The target was an SseB family protein from Lachnospira.

Target sequence: MSGNKEQIDVSLIGNDKIEEAIVNIQKEPTEENLVRALSIVRHRMNDKGQLIIAVEPPLPDGKLNLKVIKTEDGQMWWIAYTSFDEELKGADNIKSTFLTDIDKLLNSALQVDEISGIIINPWNKTLMIDKELIKIIIGKE

Starting nanobody, numbered sequentially along the chain: QVQLQESGGGLVQAGGSLRLSCAASGSTISLGQMTWYRQAPGKQREWVATMLLNGRTFYASSVEGRFTLSRDNAKNTVYLQMNSLKPEDTAVYYCNLRRGDDEYWGQGTQVTVSS

Predicted complex (target, then binder):
Amino acid sequence: MSGNKEQIDVSLIGNDKIEEAIVNIQKEPTEENLVRALSIVRHRMNDKGQLIIAVEPPLPDGKLNLKVIKTEDGQMWWIAYTSFDEELKGADNIKSTFLTDIDKLLNSALQVDEISGIIINPWNKTLMIDKELIKIIIGKE
Amino acid sequence: QVQLQESGGGLVQAGGSLRLSCAASGSTISLGQMTWYRQAPGKQREWVATMLLNGRTFYASSVEGRFTLSRDNAKNTVYLQMNSLKPEDTAVYYCNLRRGDDEYWGQGTQVTVSS
Repeated sequence: MSGNKEQIDVSLIGNDKIEEAIVNIQKEPTEENLVRALSIVRHRMNDKGQLIIAVEPPLPDGKLNLKVIKTEDGQMWWIAYTSFDEELKGADNIKSTFLTDIDKLLNSALQVDEISGIIINPWNKTLMIDKELIKIIIGKE
Repeated sequence: QVQLQESGGGLVQAGGSLRLSCAASGSTISLGQMTWYRQAPGKQREWVATMLLNGRTFYASSVEGRFTLSRDNAKNTVYLQMNSLKPEDTAVYYCNLRRGDDEYWGQGTQVTVSS
């Protein structure tokens, strides 16, 4: 079962700091504000924070089929959300969702050659995190 | 005062094309995130496409490959080129500009795609 909403909300508490960091980038898109946002994501990760992910119907082999979107250059990106409010802004795309640990999601993304990274909150408080930025968050860079 | 004005909607037969425009005044569109949404009668508003500050674009799966965002900074306008239109694309289309805490909406433009 994809979780109890009340328990899910507790595990998402603190993601507002990620959203604030993104808003600061949107106000002033500087390298300093990007670095602050990455640091906040790392802090949430180390505190066992979670993100919401959307999935497509399972692949025939039973593997989880994370929803992707494609950018103008043809790159494929996984989608994640900091809150259900963010997810709801795209309403028509809500089929099945899961909570996942930030560290599990970031590490999994590094293992999948077909994707370029993760887009957090693709229609509102948006942050694109490519694999180089993921390595920085995790501490492998 | 920031204002957004959509235009370019109308009636078109399935398979046809339209280009929507979102012209901004009081703010420079290259300083914000531009997003298109659409809402059909009796349905929730749904996301269509996003253009980030850096010009990167991405699209809902229902429109990917058919719709294209572009920007003309000299005219302070974002365009949504809609090709291979389907009756399911019938909706009021809204543009949105977000700059941090500031969010602005246009009034919407009707797109109707007949079978």

All structures and binding effects described here were predicted by computation, and none was measured in an experiment.

## Variant 1: T35W

T35W, in the binder's CDR1, was predicted to be severely damaging. Thr35 had only grazed target Trp123, and with tryptophan in its place the complex could not be modelled reliably. There was probably too little room for so large a ring. The starting design remained the parent.

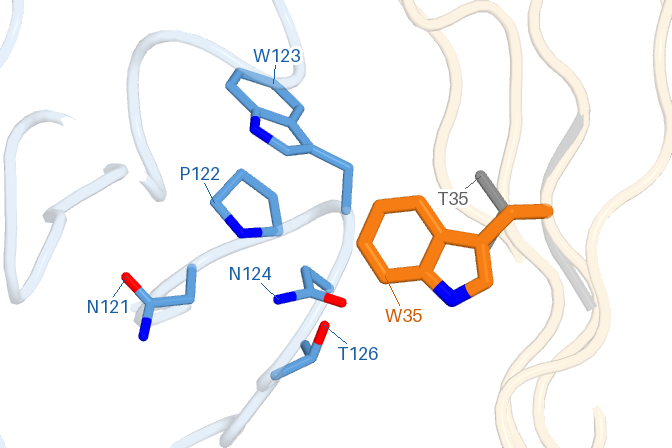
T35W overlaid on the parent's pose, with the old side chain in gray, the new one in orange and target residues, including Pro122, Trp123 and Asn124, in blue. These views use one predicted model apiece and draw its polar contacts as dashes; the text goes by what most predictions agree on, which may be fewer bonds.

## Variant 2: Q33Y and R98T

Combining Q33Y in CDR1 with R98T in CDR3 had a strongly negative predicted effect. In the parent, Gln33 hydrogen-bonded to target Thr126 and the Asn124 backbone, while Arg98 lay against target Gln26 and Asn124 and hydrogen-bonded to the latter. The variant had no dependable binding geometry. Either mutation could have disrupted this polar patch, and neither was kept.

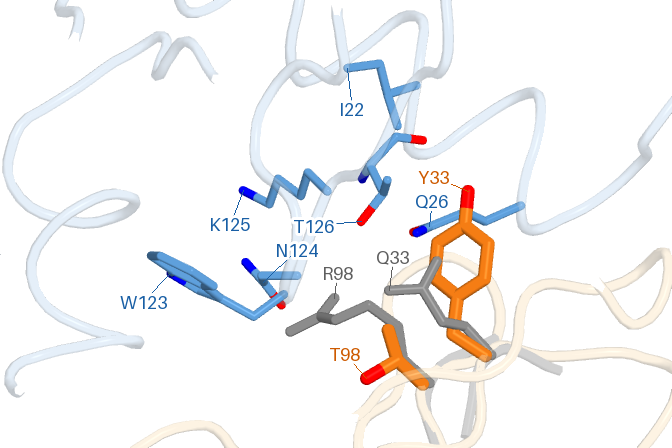
Q33Y and R98T overlaid on the parent's pose, near target Gln26, Asn124 and Thr126.

## Variant 3: R98E

R98E alone underperformed the parent by a wide margin in silico. No convincing complex emerged. Glutamate shortened the side chain, reversed its charge and removed its hydrogen-bond donors, any of which might have undone the contacts with target Gln26 and Asn124. Arg98 was retained.

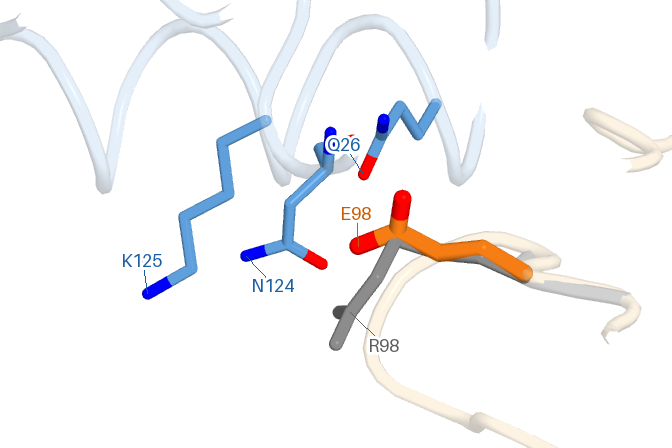
R98E overlaid on the parent's pose, beside target Gln26, Asn124 and Lys125.

## Variant 4: R56Y

The CDR2 mutation R56Y was predicted to be highly damaging. Arg56 had formed salt bridges with target Glu72 and Asp73, hydrogen-bonded to Thr71 and Gln75, and rested against Met128. The variant could not be placed with confidence and was dropped. A neutral ring was presumably a poor substitute for a flexible cation beside this acidic loop.

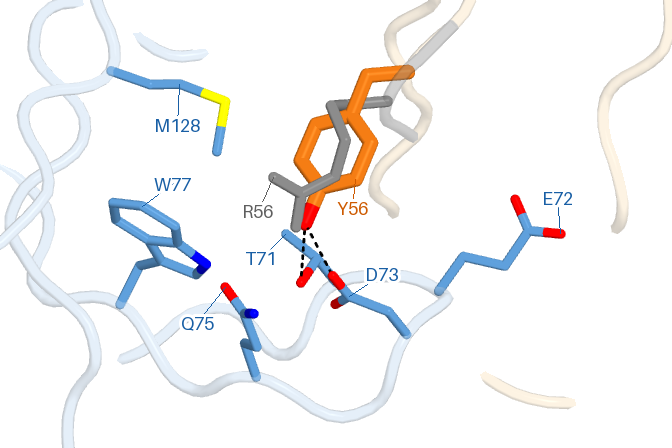
R56Y with target Thr71, Glu72, Asp73, Gln75 and Met128.

## Variant 5: L53Y and F58M

Together, the CDR2 mutations L53Y and F58M outperformed the parent in silico. Leu53 had touched target Pro29, whereas Tyr53 leaned on Ile25 in a target helix. Met58 kept the contacts of Phe58 with target Ile69 and Pro122 but gave up Thr71 and Ile119.

Elsewhere, binder Gln33 gained hydrogen bonds to the target backbone at Pro122 and Trp123, and binder Tyr37 lost its bond to the Trp123 backbone. Binder Glu46 no longer sat near the like-charged target Asp92. A slightly different seating may explain the gain, though neither mutation could be credited alone. This variant became the parent.

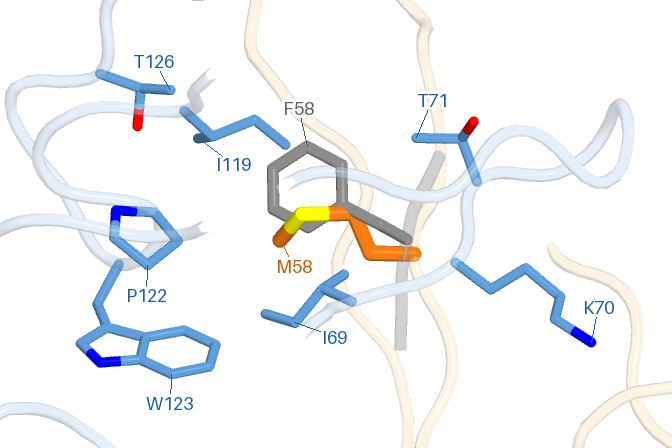
F58M with target Ile69, Thr71, Ile119 and Pro122.

## Variant 6: R98M

The predicted effect of R98M was strongly negative. In the new parent, Arg98 lay against target Lys89 and Asn124, but methionine reached only Asn124. Binder Tyr37 also lost a hydrogen bond to the Lys89 backbone. A long, nonpolar chain apparently could not stand in for arginine, and the parent was kept.

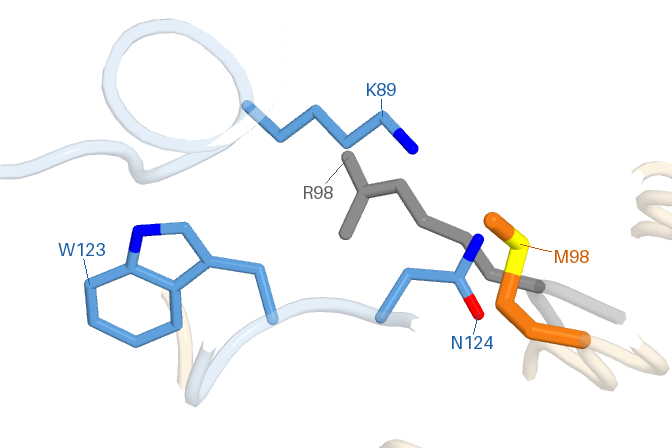
R98M beside target Lys89, Trp123 and Asn124.

## Variant 7: Q33W

Q33W fell far short of the parent in silico. Gln33 had been hydrogen-bonded to target Thr126 and the backbone of Pro122 and Trp123, and no reliable complex was obtained with tryptophan. The bulky indole probably could not fit against this loop or reproduce those bonds, and the mutation was discarded.

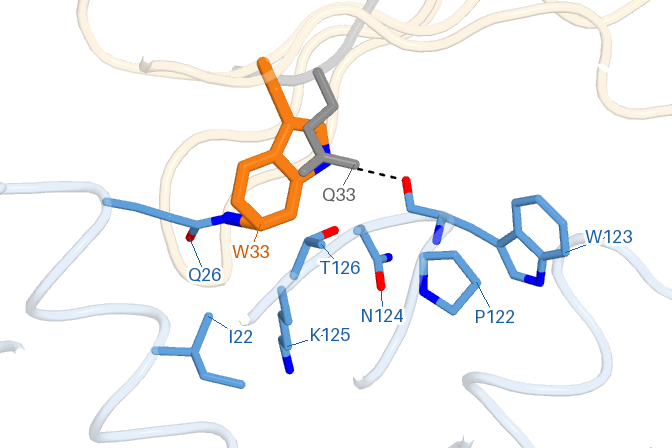
Q33W with the target loop from Pro122 to Thr126.

## Variant 8: Q33N

Q33N was predicted to be advantageous. Asparagine kept the hydrogen bonds to target Thr126 and the Trp123 backbone, while losing the Pro122 bond and the contact with Asn124. Binder Arg56 also stopped packing against target Thr71. These losses did not explain the improvement, although the shorter amide may have fitted with less strain. Asn33 was carried forward.

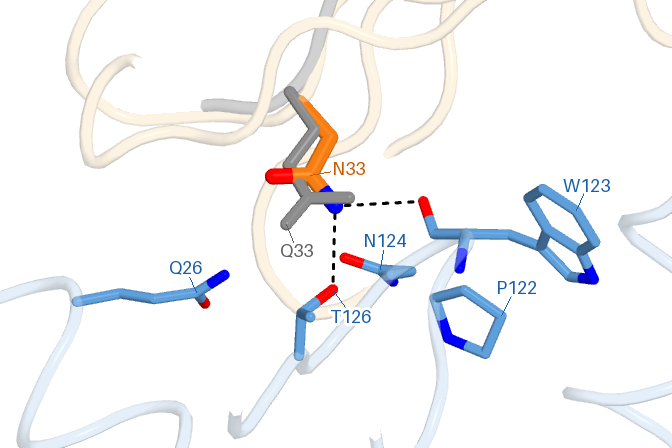
Q33N with target Pro122, Trp123, Asn124 and Thr126.

## Variant 9: N54F

N54F, in CDR2, greatly underperformed in silico. Asn54 had made only glancing contact with target Met128, yet the variant had no trustworthy placement. So slight a contact did not account for the result; phenylalanine may have crowded the interface or distorted the CDR2 turn. Asn54 stayed.

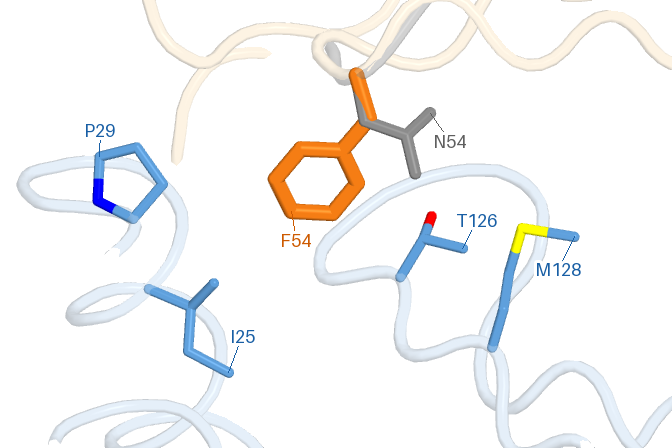
N54F overlaid on the parent's pose, near target Ile25, Pro29, Thr126 and Met128.

## Variant 10: R99E

The CDR3 charge reversal R99E had a positive predicted effect. Both arginine and glutamate merely brushed target Asn124, and the only new contact was between binder Asn33 and target Trp123. The benefit may have been indirect, through loop shape or overall charge. The variant became the parent.

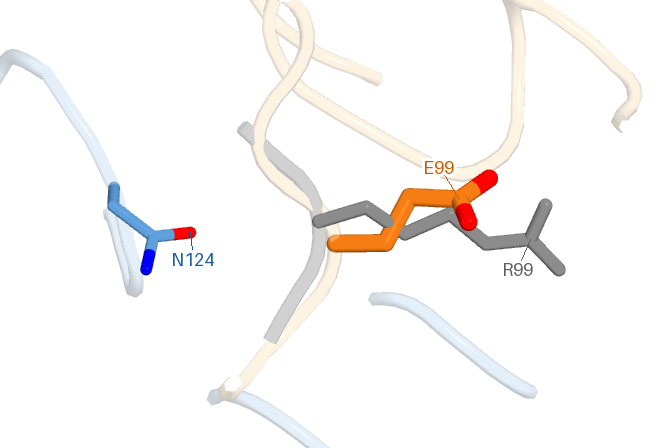
R99E beside target Asn124.

## Variant 11: L52S and D101E

L52S in CDR2 and D101E in CDR3 were together predicted to be tolerated, with no clear change from the parent. Leu52 had packed against target Thr126 and Met128, whereas serine scarcely reached Thr126. Glu101 preserved the salt bridge of Asp101 with target Lys125 but approached the like-charged Glu19.

Binder Asn33 gained a hydrogen bond to the target's Pro122 backbone, and binder Met58 reached target Ile119. Gains and losses may have cancelled. Neither mutation was carried forward.

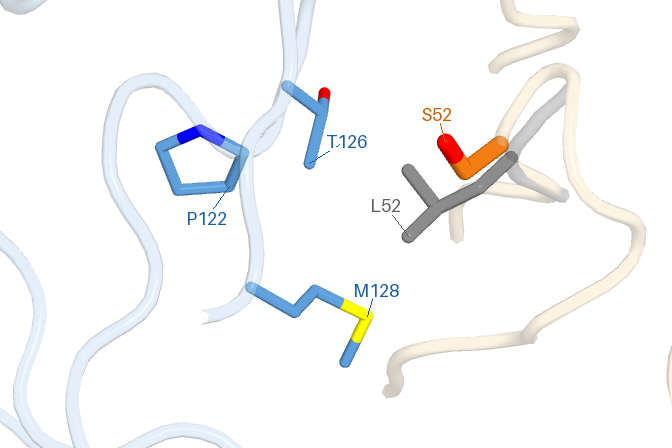
L52S with target Pro122, Thr126 and Met128.

## Variant 12: L52F

L52F underperformed the parent in silico. Phenylalanine kept the contacts with target Thr126 and Met128 and added Ile119 and Pro122, and binder Asn33 and Met58 also gained contacts. However, binder Tyr59 lost its backbone hydrogen bond with target Lys70 and its contact with Glu72, and binder Glu64 no longer rested on Lys70. The larger ring may have eased this edge of the binder away from the target strand. Leu52 was retained.

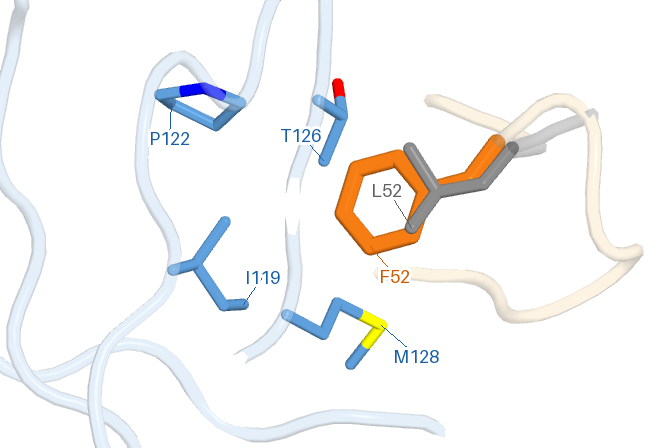
L52F with target Ile119, Pro122, Thr126 and Met128.

## Variant 13: R98S

R98S was predicted to be very damaging. Serine still touched target Asn124 but no longer reached Lys89, and binder Asn33 lost its packing against target Trp123. Arg98 had sat close to the positive charge of Lys89, so its reach and polar head seemed to outweigh any repulsion. The parent was unchanged.

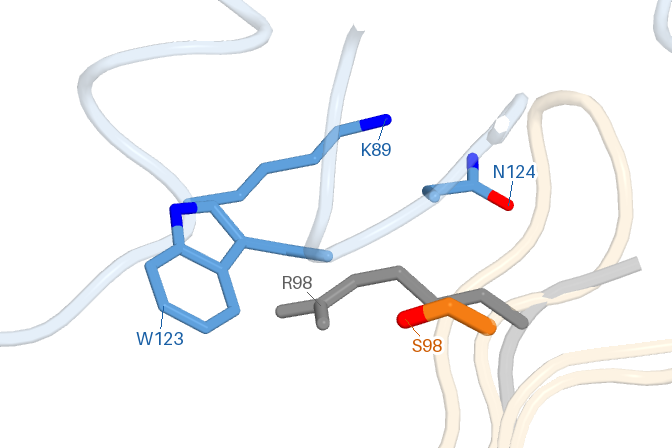
R98S beside target Lys89, Trp123 and Asn124.

## Variant 14: M58N and R98Q

Pairing M58N with R98Q had a large negative predicted effect. No credible complex formed in the model. Asparagine put a short, polar group where Met58 had met the nonpolar target residues Ile69 and Pro122, and glutamine replaced the arginine that lay along target Lys89 and Asn124. The earlier results at position 98 suggested that R98Q could have been enough, leaving the effect of M58N unknown. Both were dropped.

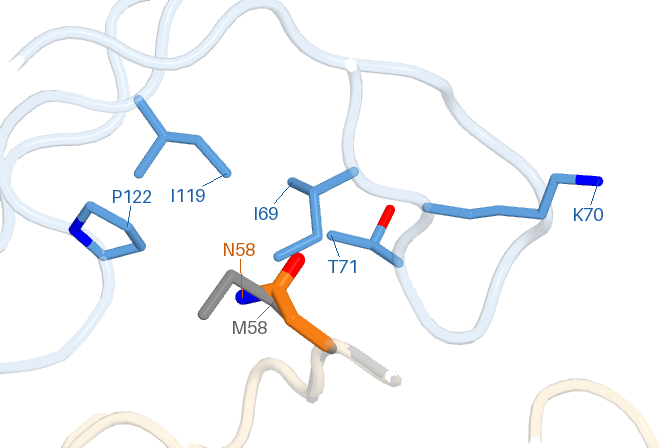
M58N overlaid on the parent's pose, near target Ile69, Ile119 and Pro122.

## Variant 15: T57A

T57A, in CDR2, performed about as well as the parent in silico. Alanine lost the side-chain hydrogen bond to target Glu72 but kept the bonds made through its own backbone, which suggested that the main chain did most of the work here. The parent was kept.

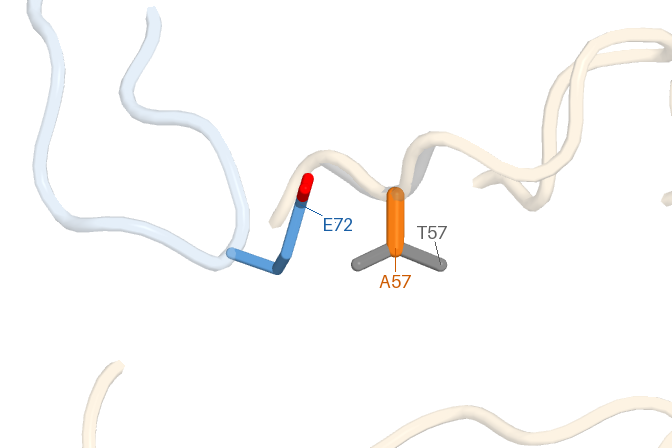
T57A beside target Glu72.

## Final design

The best design was variant 10, carrying Q33N, L53Y, F58M and R99E. It far outperformed the starting nanobody in silico, and its interface was predicted with confidence.

Final sequence: QVQLQESGGGLVQAGGSLRLSCAASGSTISLGNMTWYRQAPGKQREWVATMLYNGRTMYASSVEGRFTLSRDNAKNTVYLQMNSLKPEDTAVYYCNLREGDDEYWGQGTQVTVSS

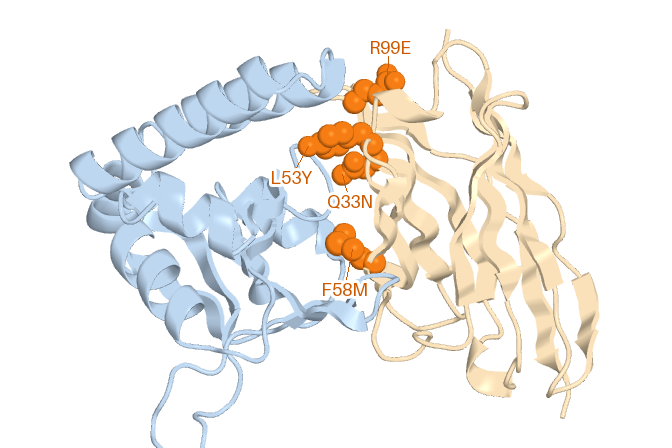
The final complex, with the target in pale blue, the binder in pale orange and the side chains that differ from the start as orange spheres.

## What the predictions favored

Against the target loop from Pro122 to Thr126, the predictions favored a compact amide at binder position 33, with asparagine ahead of glutamine. They also favored arginine at 56, paired with target Glu72 and Asp73, and at 98, lying along target Lys89 and Asn124. Every variant that replaced Arg98 fared far worse.

Nonpolar packing came from binder Trp47 and Met58 around target Ile69, Leu52 on target Met128, and Tyr53 on target Ile25, although Tyr53 and Met58 were only introduced together. The binder backbone at 57 and 59 bonded to target Glu72 and Lys70, respectively. An acidic side chain at binder position 101 paired with target Lys125, and glutamate was preferred to arginine at 99.

The predictions argued against tryptophan at binder positions 33 and 35, phenylalanine at 54, tyrosine at 56 and, less sharply, phenylalanine at 52. Preserving the polar anchors and backbone pairing appeared to matter more than adding bulk or contacts.